The target was a Rieske 2Fe-2S domain-containing protein from Bacteroidota.

Target sequence: MDRRTFIHHGFFACAALMTTSLLNSCASAAPLAATMEGDDLVLAPGAFTAADGTQKSSVVVSNDSLKRPIAVFRDPSGSYHAVLMRCTHRGAELRLTGDRFDCPAHGSAFDAQGAVLKGPASSPLRVLPVREQDGRLRISLKA

Starting minibinder sequence: SKLKRIIRKIWKKYKDKLIDYWLYSDQEDFDEFIKEVYKKLKKDDDDDDDDEVSEEELDYMYNQLYYLIQ

Every structure and binding outcome described here was computed, not measured.

## Step 1: Tyr24Leu/Gln27Asp

In the starting binder, the first incumbent, Tyr24 of helix 1 lay against target Ser65 and Leu66, while Gln27 of helix 2 hydrogen-bonded to target Arg86 and touched Arg90. Predicted engagement of the target waned sharply with Tyr24Leu/Gln27Asp. The variant could not be placed reliably, and neither mutation could be blamed alone.

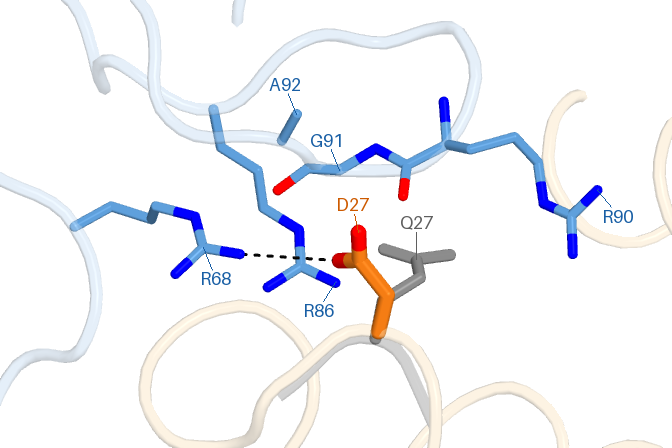
Gln27Asp near target Arg86 and Arg90, with the old side chain gray, the new one orange and target residues blue. Throughout, dashed lines are the polar contacts of just the one model drawn; the description keeps to bonds found in a majority of the models.

## Step 2: Lys39Gln

Binder Lys39, in helix 2, had no lasting contact with the target. Lys39Gln was predicted to be a neutral change. The glutamine also stayed off the interface, which probably explained the tolerance, although binder Gln27 gained a hydrogen bond to the target's Gly91 backbone. The mutation was not kept.

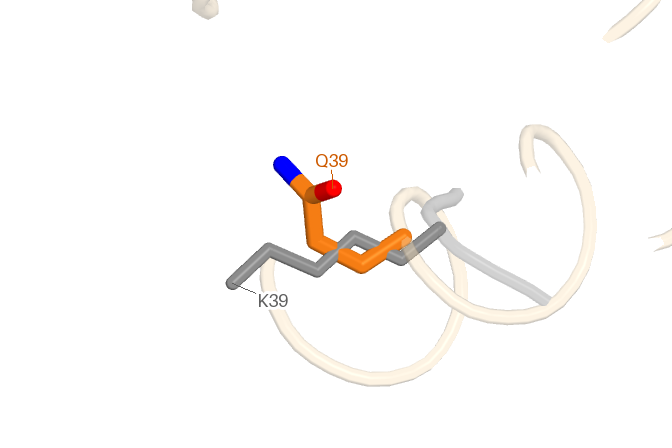
Lys39Gln, with no target residue close enough to draw.

## Step 3: Gln27Asp/Tyr62Phe

Binder Gln27 and Tyr62, the latter in helix 3, both leaned on target Arg90. Predicted affinity for Gln27Asp/Tyr62Phe declined from the incumbent's. The aspartate only grazed target Arg86, Arg90 and Gly91, and the phenylalanine held no stable contact. Shorter reach at position 27, the missing hydroxyl at 62, or both may have been responsible.

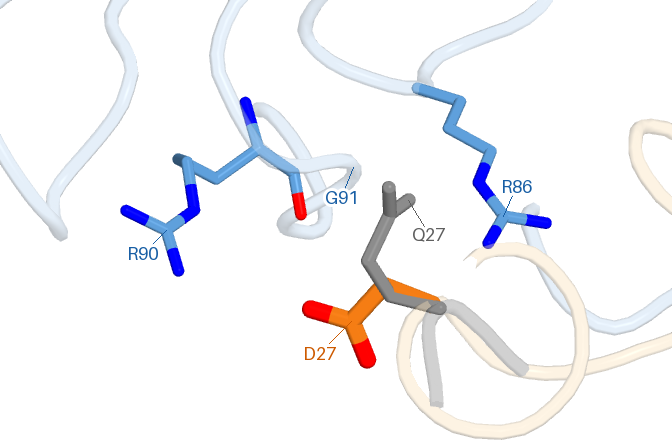
Gln27Asp with target Arg86, Arg90 and Gly91.

## Step 4: Ser25Gln

Binder Ser25, in the loop after helix 1, hydrogen-bonded through its backbone to target Arg86. Ser25Gln left computed affinity essentially unaltered and was not adopted. Glutamine made the same bond, presumably because a main-chain interaction asks little of the side chain.

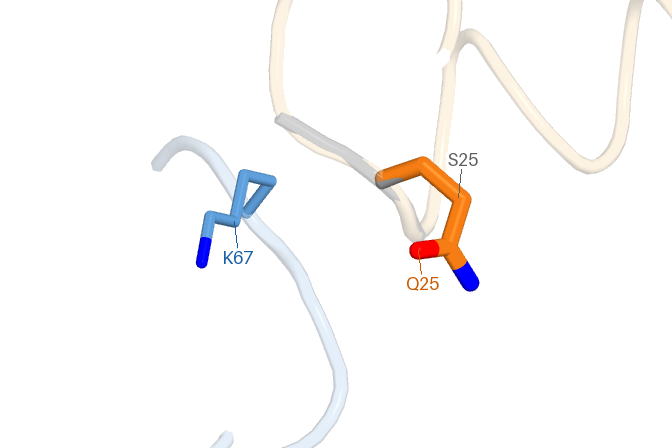
Ser25Gln beside target Lys67.

## Step 5: Leu23Val/Gln27Trp/Asn63Ser

Binder Leu23, in helix 1, nestled against target Leu66, Leu141 and Lys142 and paired backbones with Lys67. Binder Gln27 bonded to target Arg86, while Asn63 of helix 3 brushed target Thr88, Ser122 and Ser123. When Leu23Val/Gln27Trp/Asn63Ser was modeled, the complex was greatly destabilized.

Valine retained only target Leu141, and tryptophan lay on target Arg90 and Gly91 without bonding to Arg86. These losses apparently outweighed new hydrogen bonds from the serine's backbone to target Ser123 and from binder Tyr24 to target Asp39.

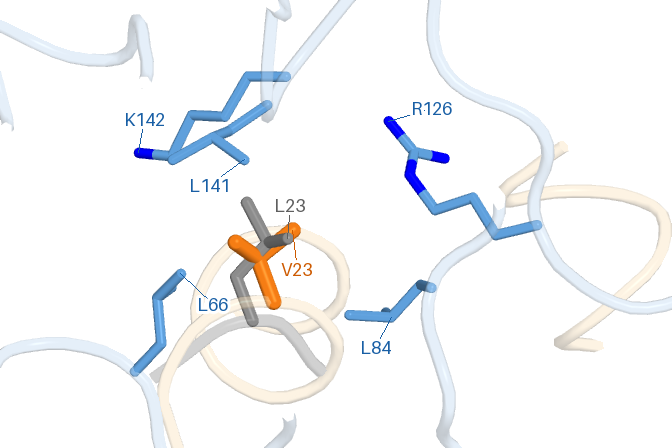
Leu23Val among target Leu66, Leu141 and Lys142.

## Step 6: Leu23Arg/Tyr24Glu/Tyr66Arg

Binder Leu23 and Tyr24 shared target Leu66, and Tyr66 of helix 3 rested on target Thr88. Taking on Leu23Arg/Tyr24Glu/Tyr66Arg was predicted to cause a large loss of binding. No dependable arrangement emerged. Placing charges against a partly nonpolar surface was a plausible cause.

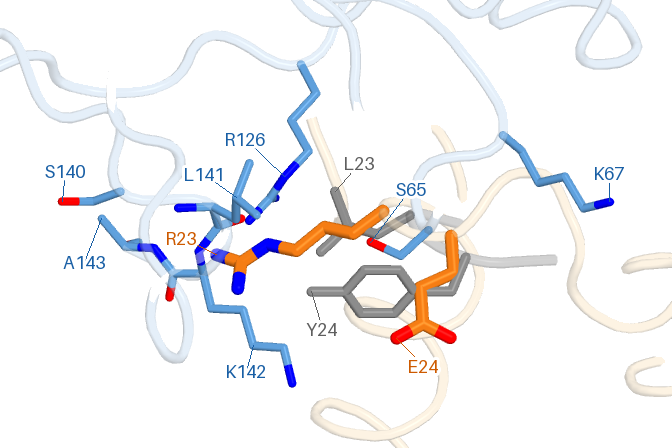
Leu23Arg/Tyr24Glu, laid onto the earlier design's pose, near target Ser65, Lys67, Leu141 and Lys142.

## Step 7: Ile19Trp

Binder Ile19, in helix 1, made only glancing contact with target Arg126 and Lys142. Modeled engagement fell steeply with Ile19Trp. The indole settled on target Arg126 and Ala143, but the backbone hydrogen bonds from binder Leu23 to target Lys67 and from binder Ile69 to target Arg126 vanished. Its bulk probably pried the neighboring surfaces apart.

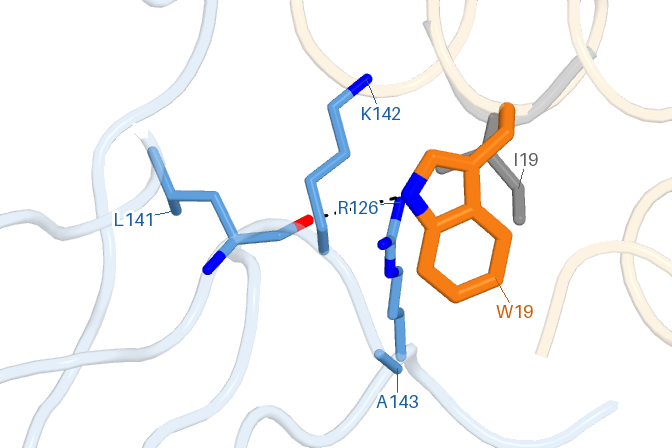
Ile19Trp near target Arg126, Lys142 and Ala143.

## Step 8: Tyr24Trp

Binder Tyr24, which covered target Ser65 and Leu66, was now changed alone. The prediction marked Tyr24Trp as a much worse binder. Its placement was too uncertain to interpret, but aromatic character alone was evidently insufficient, perhaps because the site required tyrosine's size or hydroxyl.

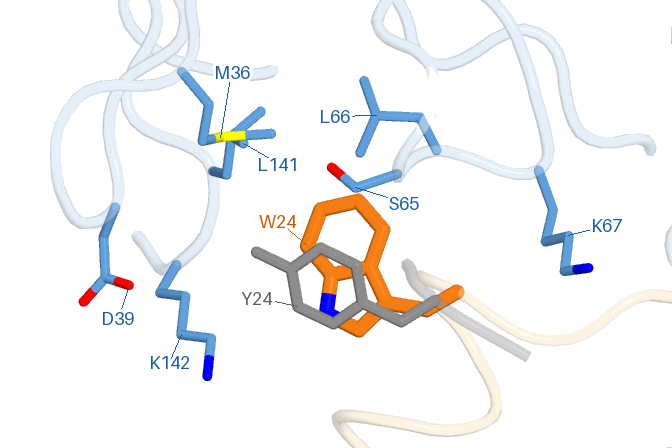
Tyr24Trp with target Ser65, Leu66 and Lys67.

## Step 9: Gln27Tyr/Gln70Asp

Binder Gln27 engaged target Arg86 and Arg90. The binder's terminal Gln70 lay along target Pro124, Leu125 and Arg126, bonding to that arginine's backbone. Computed affinity for Gln27Tyr/Gln70Asp dropped far below the incumbent's. No trustworthy complex was obtained, so contacts could not explain the loss.

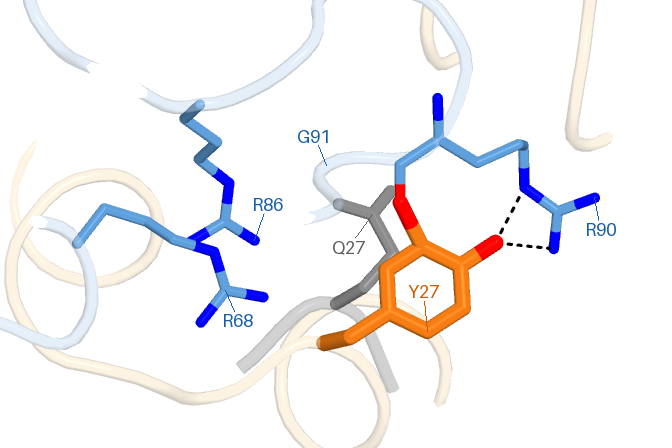
Gln27Tyr near target Arg68, Arg86 and Arg90.

## Step 10: Tyr21Glu/Tyr24His

In binder helix 1, Tyr21 skimmed target Arg86, and Tyr24 sat on target Ser65 and Leu66. Tyr21Glu/Tyr24His compromised predicted affinity. Histidine hydrogen-bonded to the target's Ser65 backbone, and binder Asn63 to target Ser122, but binder Leu23 lost its backbone pairing with target Lys67. The new bonds seemingly did not repay the lost packing and pairing.

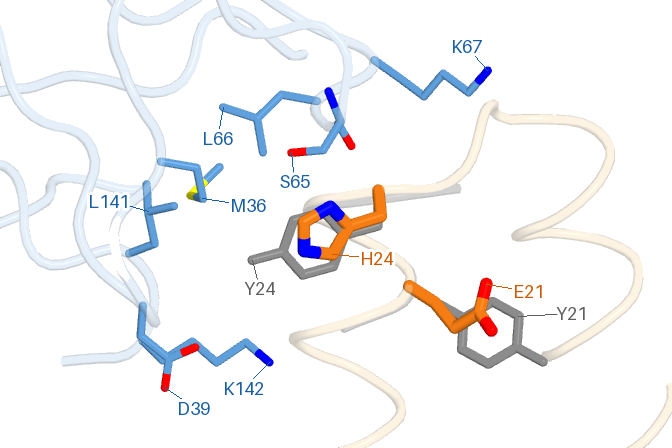
Tyr21Glu/Tyr24His with target Ser65, Leu66 and Lys67.

## Step 11: Leu23Arg/Gln70Leu

Binder Leu23 occupied the patch around target Leu66 and Leu141, while binder Gln70 bonded to the target's Arg126 backbone. In the model, Leu23Arg/Gln70Leu severely destabilized the complex. As with the earlier Arg23 variant, no reliable binding mode appeared. This suggested that the patch resisted charge, although leucine at 70 also removed a hydrogen-bonding amide.

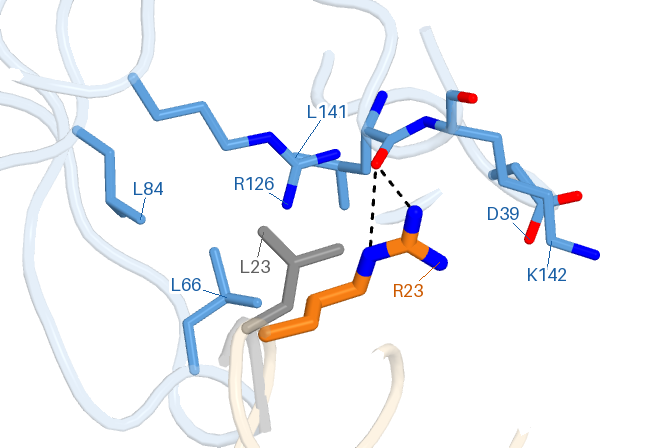
Leu23Arg among target Leu66, Leu84 and Leu141.

## Step 12: Gln27Asp/Gln70Asn

Binder Gln27 and Gln70, hydrogen-bonded to target Arg86 and Arg126 respectively, were both shortened. The expected result of Gln27Asp/Gln70Asn was a loss of binding. Aspartate formed a salt bridge with target Arg86 but exchanged Arg90 for Gly91, and asparagine kept the bond to target Arg126 but lost Pro124. Reach may have mattered more than complementary charge.

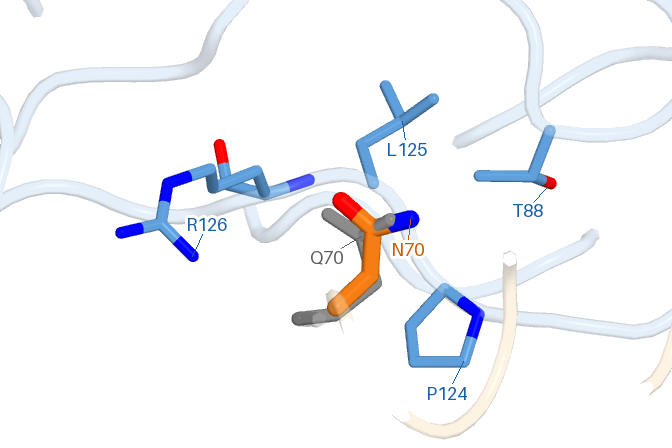
Gln70Asn beside target Pro124, Leu125 and Arg126.

## Step 13: Ser25Asn/Asn63Gln

Binder Ser25 offered its backbone to target Arg86, while binder Asn63 scarcely reached target Thr88, Ser122 and Ser123. Predicted engagement intensified with Ser25Asn/Asn63Gln, which became the incumbent. Asn25 preserved the backbone bond, and Gln63 gained a hydrogen bond to the target's His89 backbone. Glutamine's extra methylene may have helped span the gap, but neither mutation was tested alone.

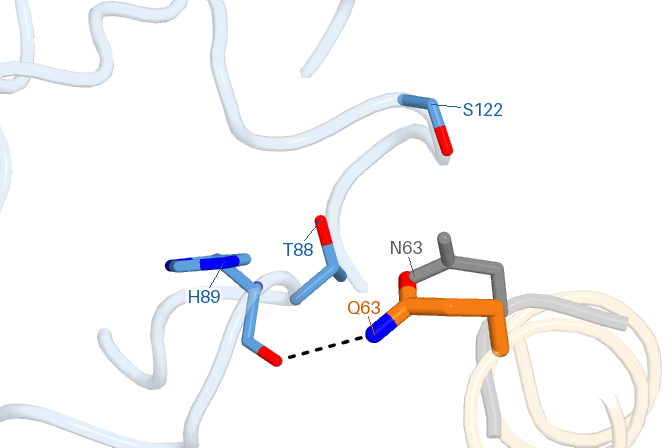
Asn63Gln with target Thr88, His89 and Ser122.

## Step 14: Trp22Met

In the new incumbent, Trp22 of helix 1 lay across target Arg86 and Thr88, its backbone bonded to that arginine. Trp22Met was predicted to bind better and was carried forward.

Methionine kept the backbone bond but lodged against target Leu84 and Arg126. Binder Gln63 switched its hydrogen bond from target His89 to Ser122, and binder Glu55 gained a salt bridge with target Arg90. Binder Tyr24 and Tyr67 released target Ser65 and Ser123, respectively. A slim, flexible side chain probably fitted this surface better than the rigid indole and let the helices resettle.

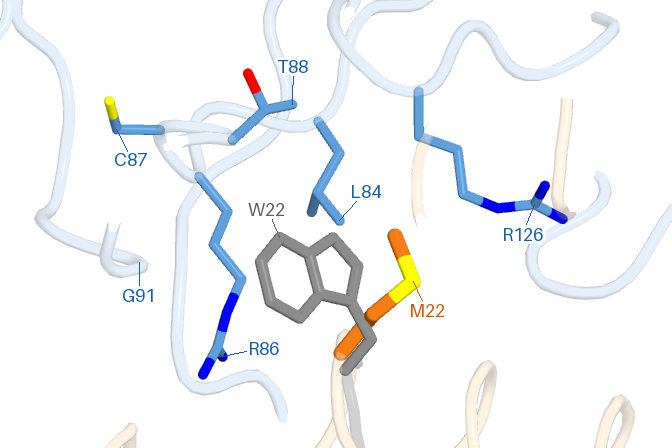
Trp22Met among target Leu84, Arg86, Thr88 and Arg126.

## Step 15: Lys9Arg/Gln27Glu/Val37Leu

Binder Lys9 in helix 1 and Val37 in helix 2 lay off the interface, whereas Gln27 bonded to target Arg86 and touched Arg90 and Gly91. Modeled affinity for Lys9Arg/Gln27Glu/Val37Leu fell below the incumbent's. Glutamate bridged to target Arg68 and kept Gly91, but left Arg86 and Arg90. Since its length matched glutamine's, the neutral amide may itself have mattered, though the other mutations could have contributed.

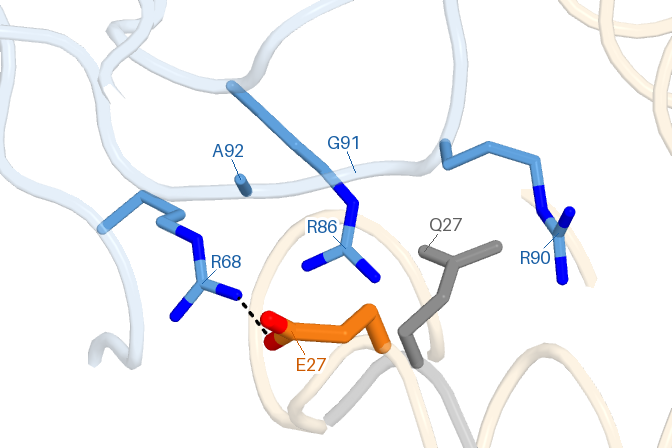
Gln27Glu near target Arg68, Arg86, Arg90 and Gly91.

## Step 16: Tyr21Thr

Binder Tyr21 had only marginal contact with target Arg86. Tyr21Thr badly compromised computed affinity. Threonine grazed the same residue, and the contacts did not explain the decline. The ring may have supported the binder's own fold.

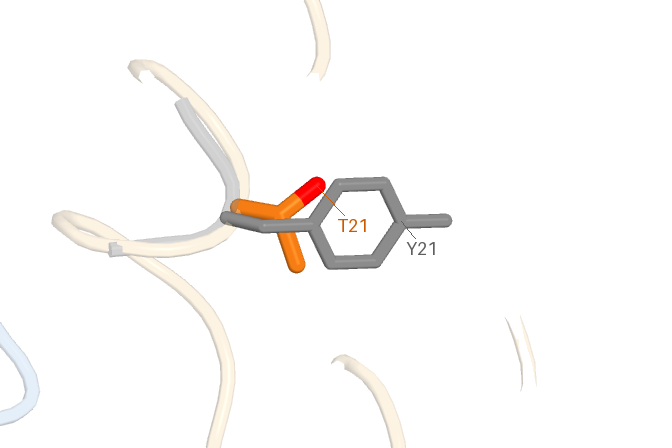
Tyr21Thr, with no target residue within drawing range.

## Step 17: Lys2Met

Binder Lys2, at the start of helix 1, had no persistent target partner. When Lys2Met was modeled, the complex was essentially unaffected, and the incumbent stayed. Methionine found no partner either, as befitted a position outside the interface.

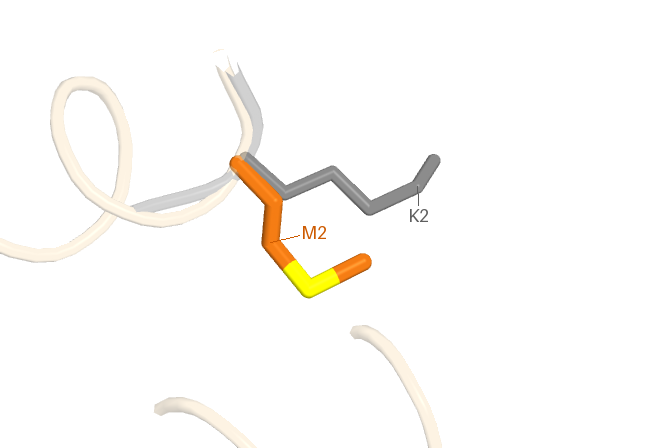
Lys2Met, with no target residue near enough to show.

## Step 18: Tyr21Met/Tyr24Gln/Tyr62Lys

Binder Tyr24 rested on target Leu66, while binder Tyr21 brushed target Arg86 and binder Tyr62 brushed target Thr88 and His89. Adopting Tyr21Met/Tyr24Gln/Tyr62Lys was predicted to weaken binding greatly. None of the replacements made firm contact, and binder Met22 lost its hold on target Leu84, Arg86 and Arg126, although binder Tyr66 gained a bond to target Arg86. Removing the rings probably unseated helix 1.

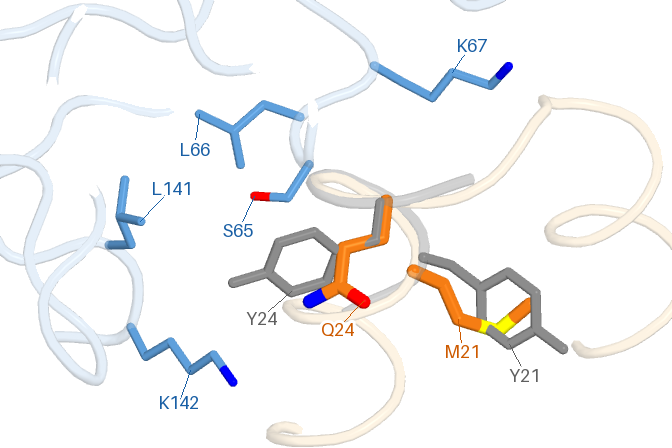
Tyr21Met/Tyr24Gln with target Ser65, Leu66 and Lys67.

## Step 19: Trp11Ala/Leu41Glu/Glu55Lys

Binder Trp11 in helix 1 and Leu41 in helix 2 made no sustained target contact, while Glu55 in helix 3 held target Arg90 by a salt bridge and a backbone hydrogen bond. Predicted engagement strengthened with Trp11Ala/Leu41Glu/Glu55Lys, and all three mutations were kept.

Lys55 put a positive charge near target Arg90, ordinarily a penalty. However, binder Asp59 now pressed against that arginine, and binder Tyr62 met target Thr88 and bonded to the Cys87 backbone. A shift of helix 3 may have outweighed the repulsion, but no single mutation could be credited.

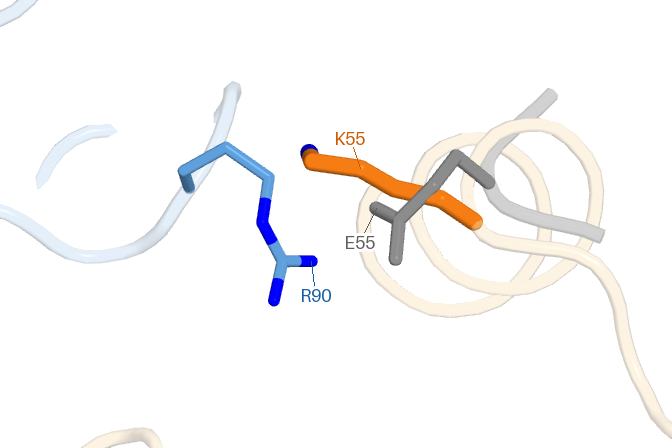
Glu55Lys beside target Arg90.

## The final design and the target's preferences

The last incumbent, Trp11Ala/Trp22Met/Ser25Asn/Leu41Glu/Glu55Lys/Asn63Gln, was the best design overall. It had a confidently modeled interface and was predicted to bind far better than the starting binder.

Final sequence: SKLKRIIRKIAKKYKDKLIDYMLYNDQEDFDEFIKEVYKKEKKDDDDDDDDEVSKEELDYMYQQLYYLIQ

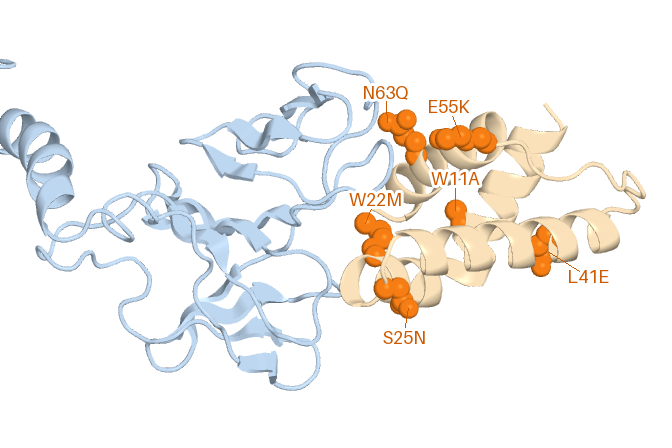
The final complex, with the target pale blue, the binder pale orange and side chains that differ from the start as orange spheres.

The predictions favored moderately sized nonpolar side chains on binder helix 1: Ile19 against target Arg126 and Lys142, Met22 against target Leu84 and Arg126, and Leu23 against target Leu66 and Leu141, its backbone paired with Lys67. Binder Asp20 added a salt bridge to target Lys142. Tyrosine was preferred at binder positions 21 and 24, whereas position 25, which bonded through its backbone, accepted each polar residue tried.

Along the target's polar loops, the predictions favored hydrogen-bonding groups with enough reach. Binder Gln27 met target Arg86, binder Gln63 met target Ser122 and Ser123, and binder Gln70 met target Arg126. Binder Tyr62 and Tyr66 both covered target Thr88 and bonded to the target backbone, while binder Asp31 and Asp59 paired with target Arg90.

The clearest changes to avoid were tryptophan at binder position 19 or 24 and threonine at 21, each strongly disfavored alone. Replacing binder Leu23, Gln27 or Gln70 was also disfavored, though tested only in combinations. Despite the nearby target arginines, no variant with an acid at binder position 27 was predicted to bind better, even when it formed a salt bridge.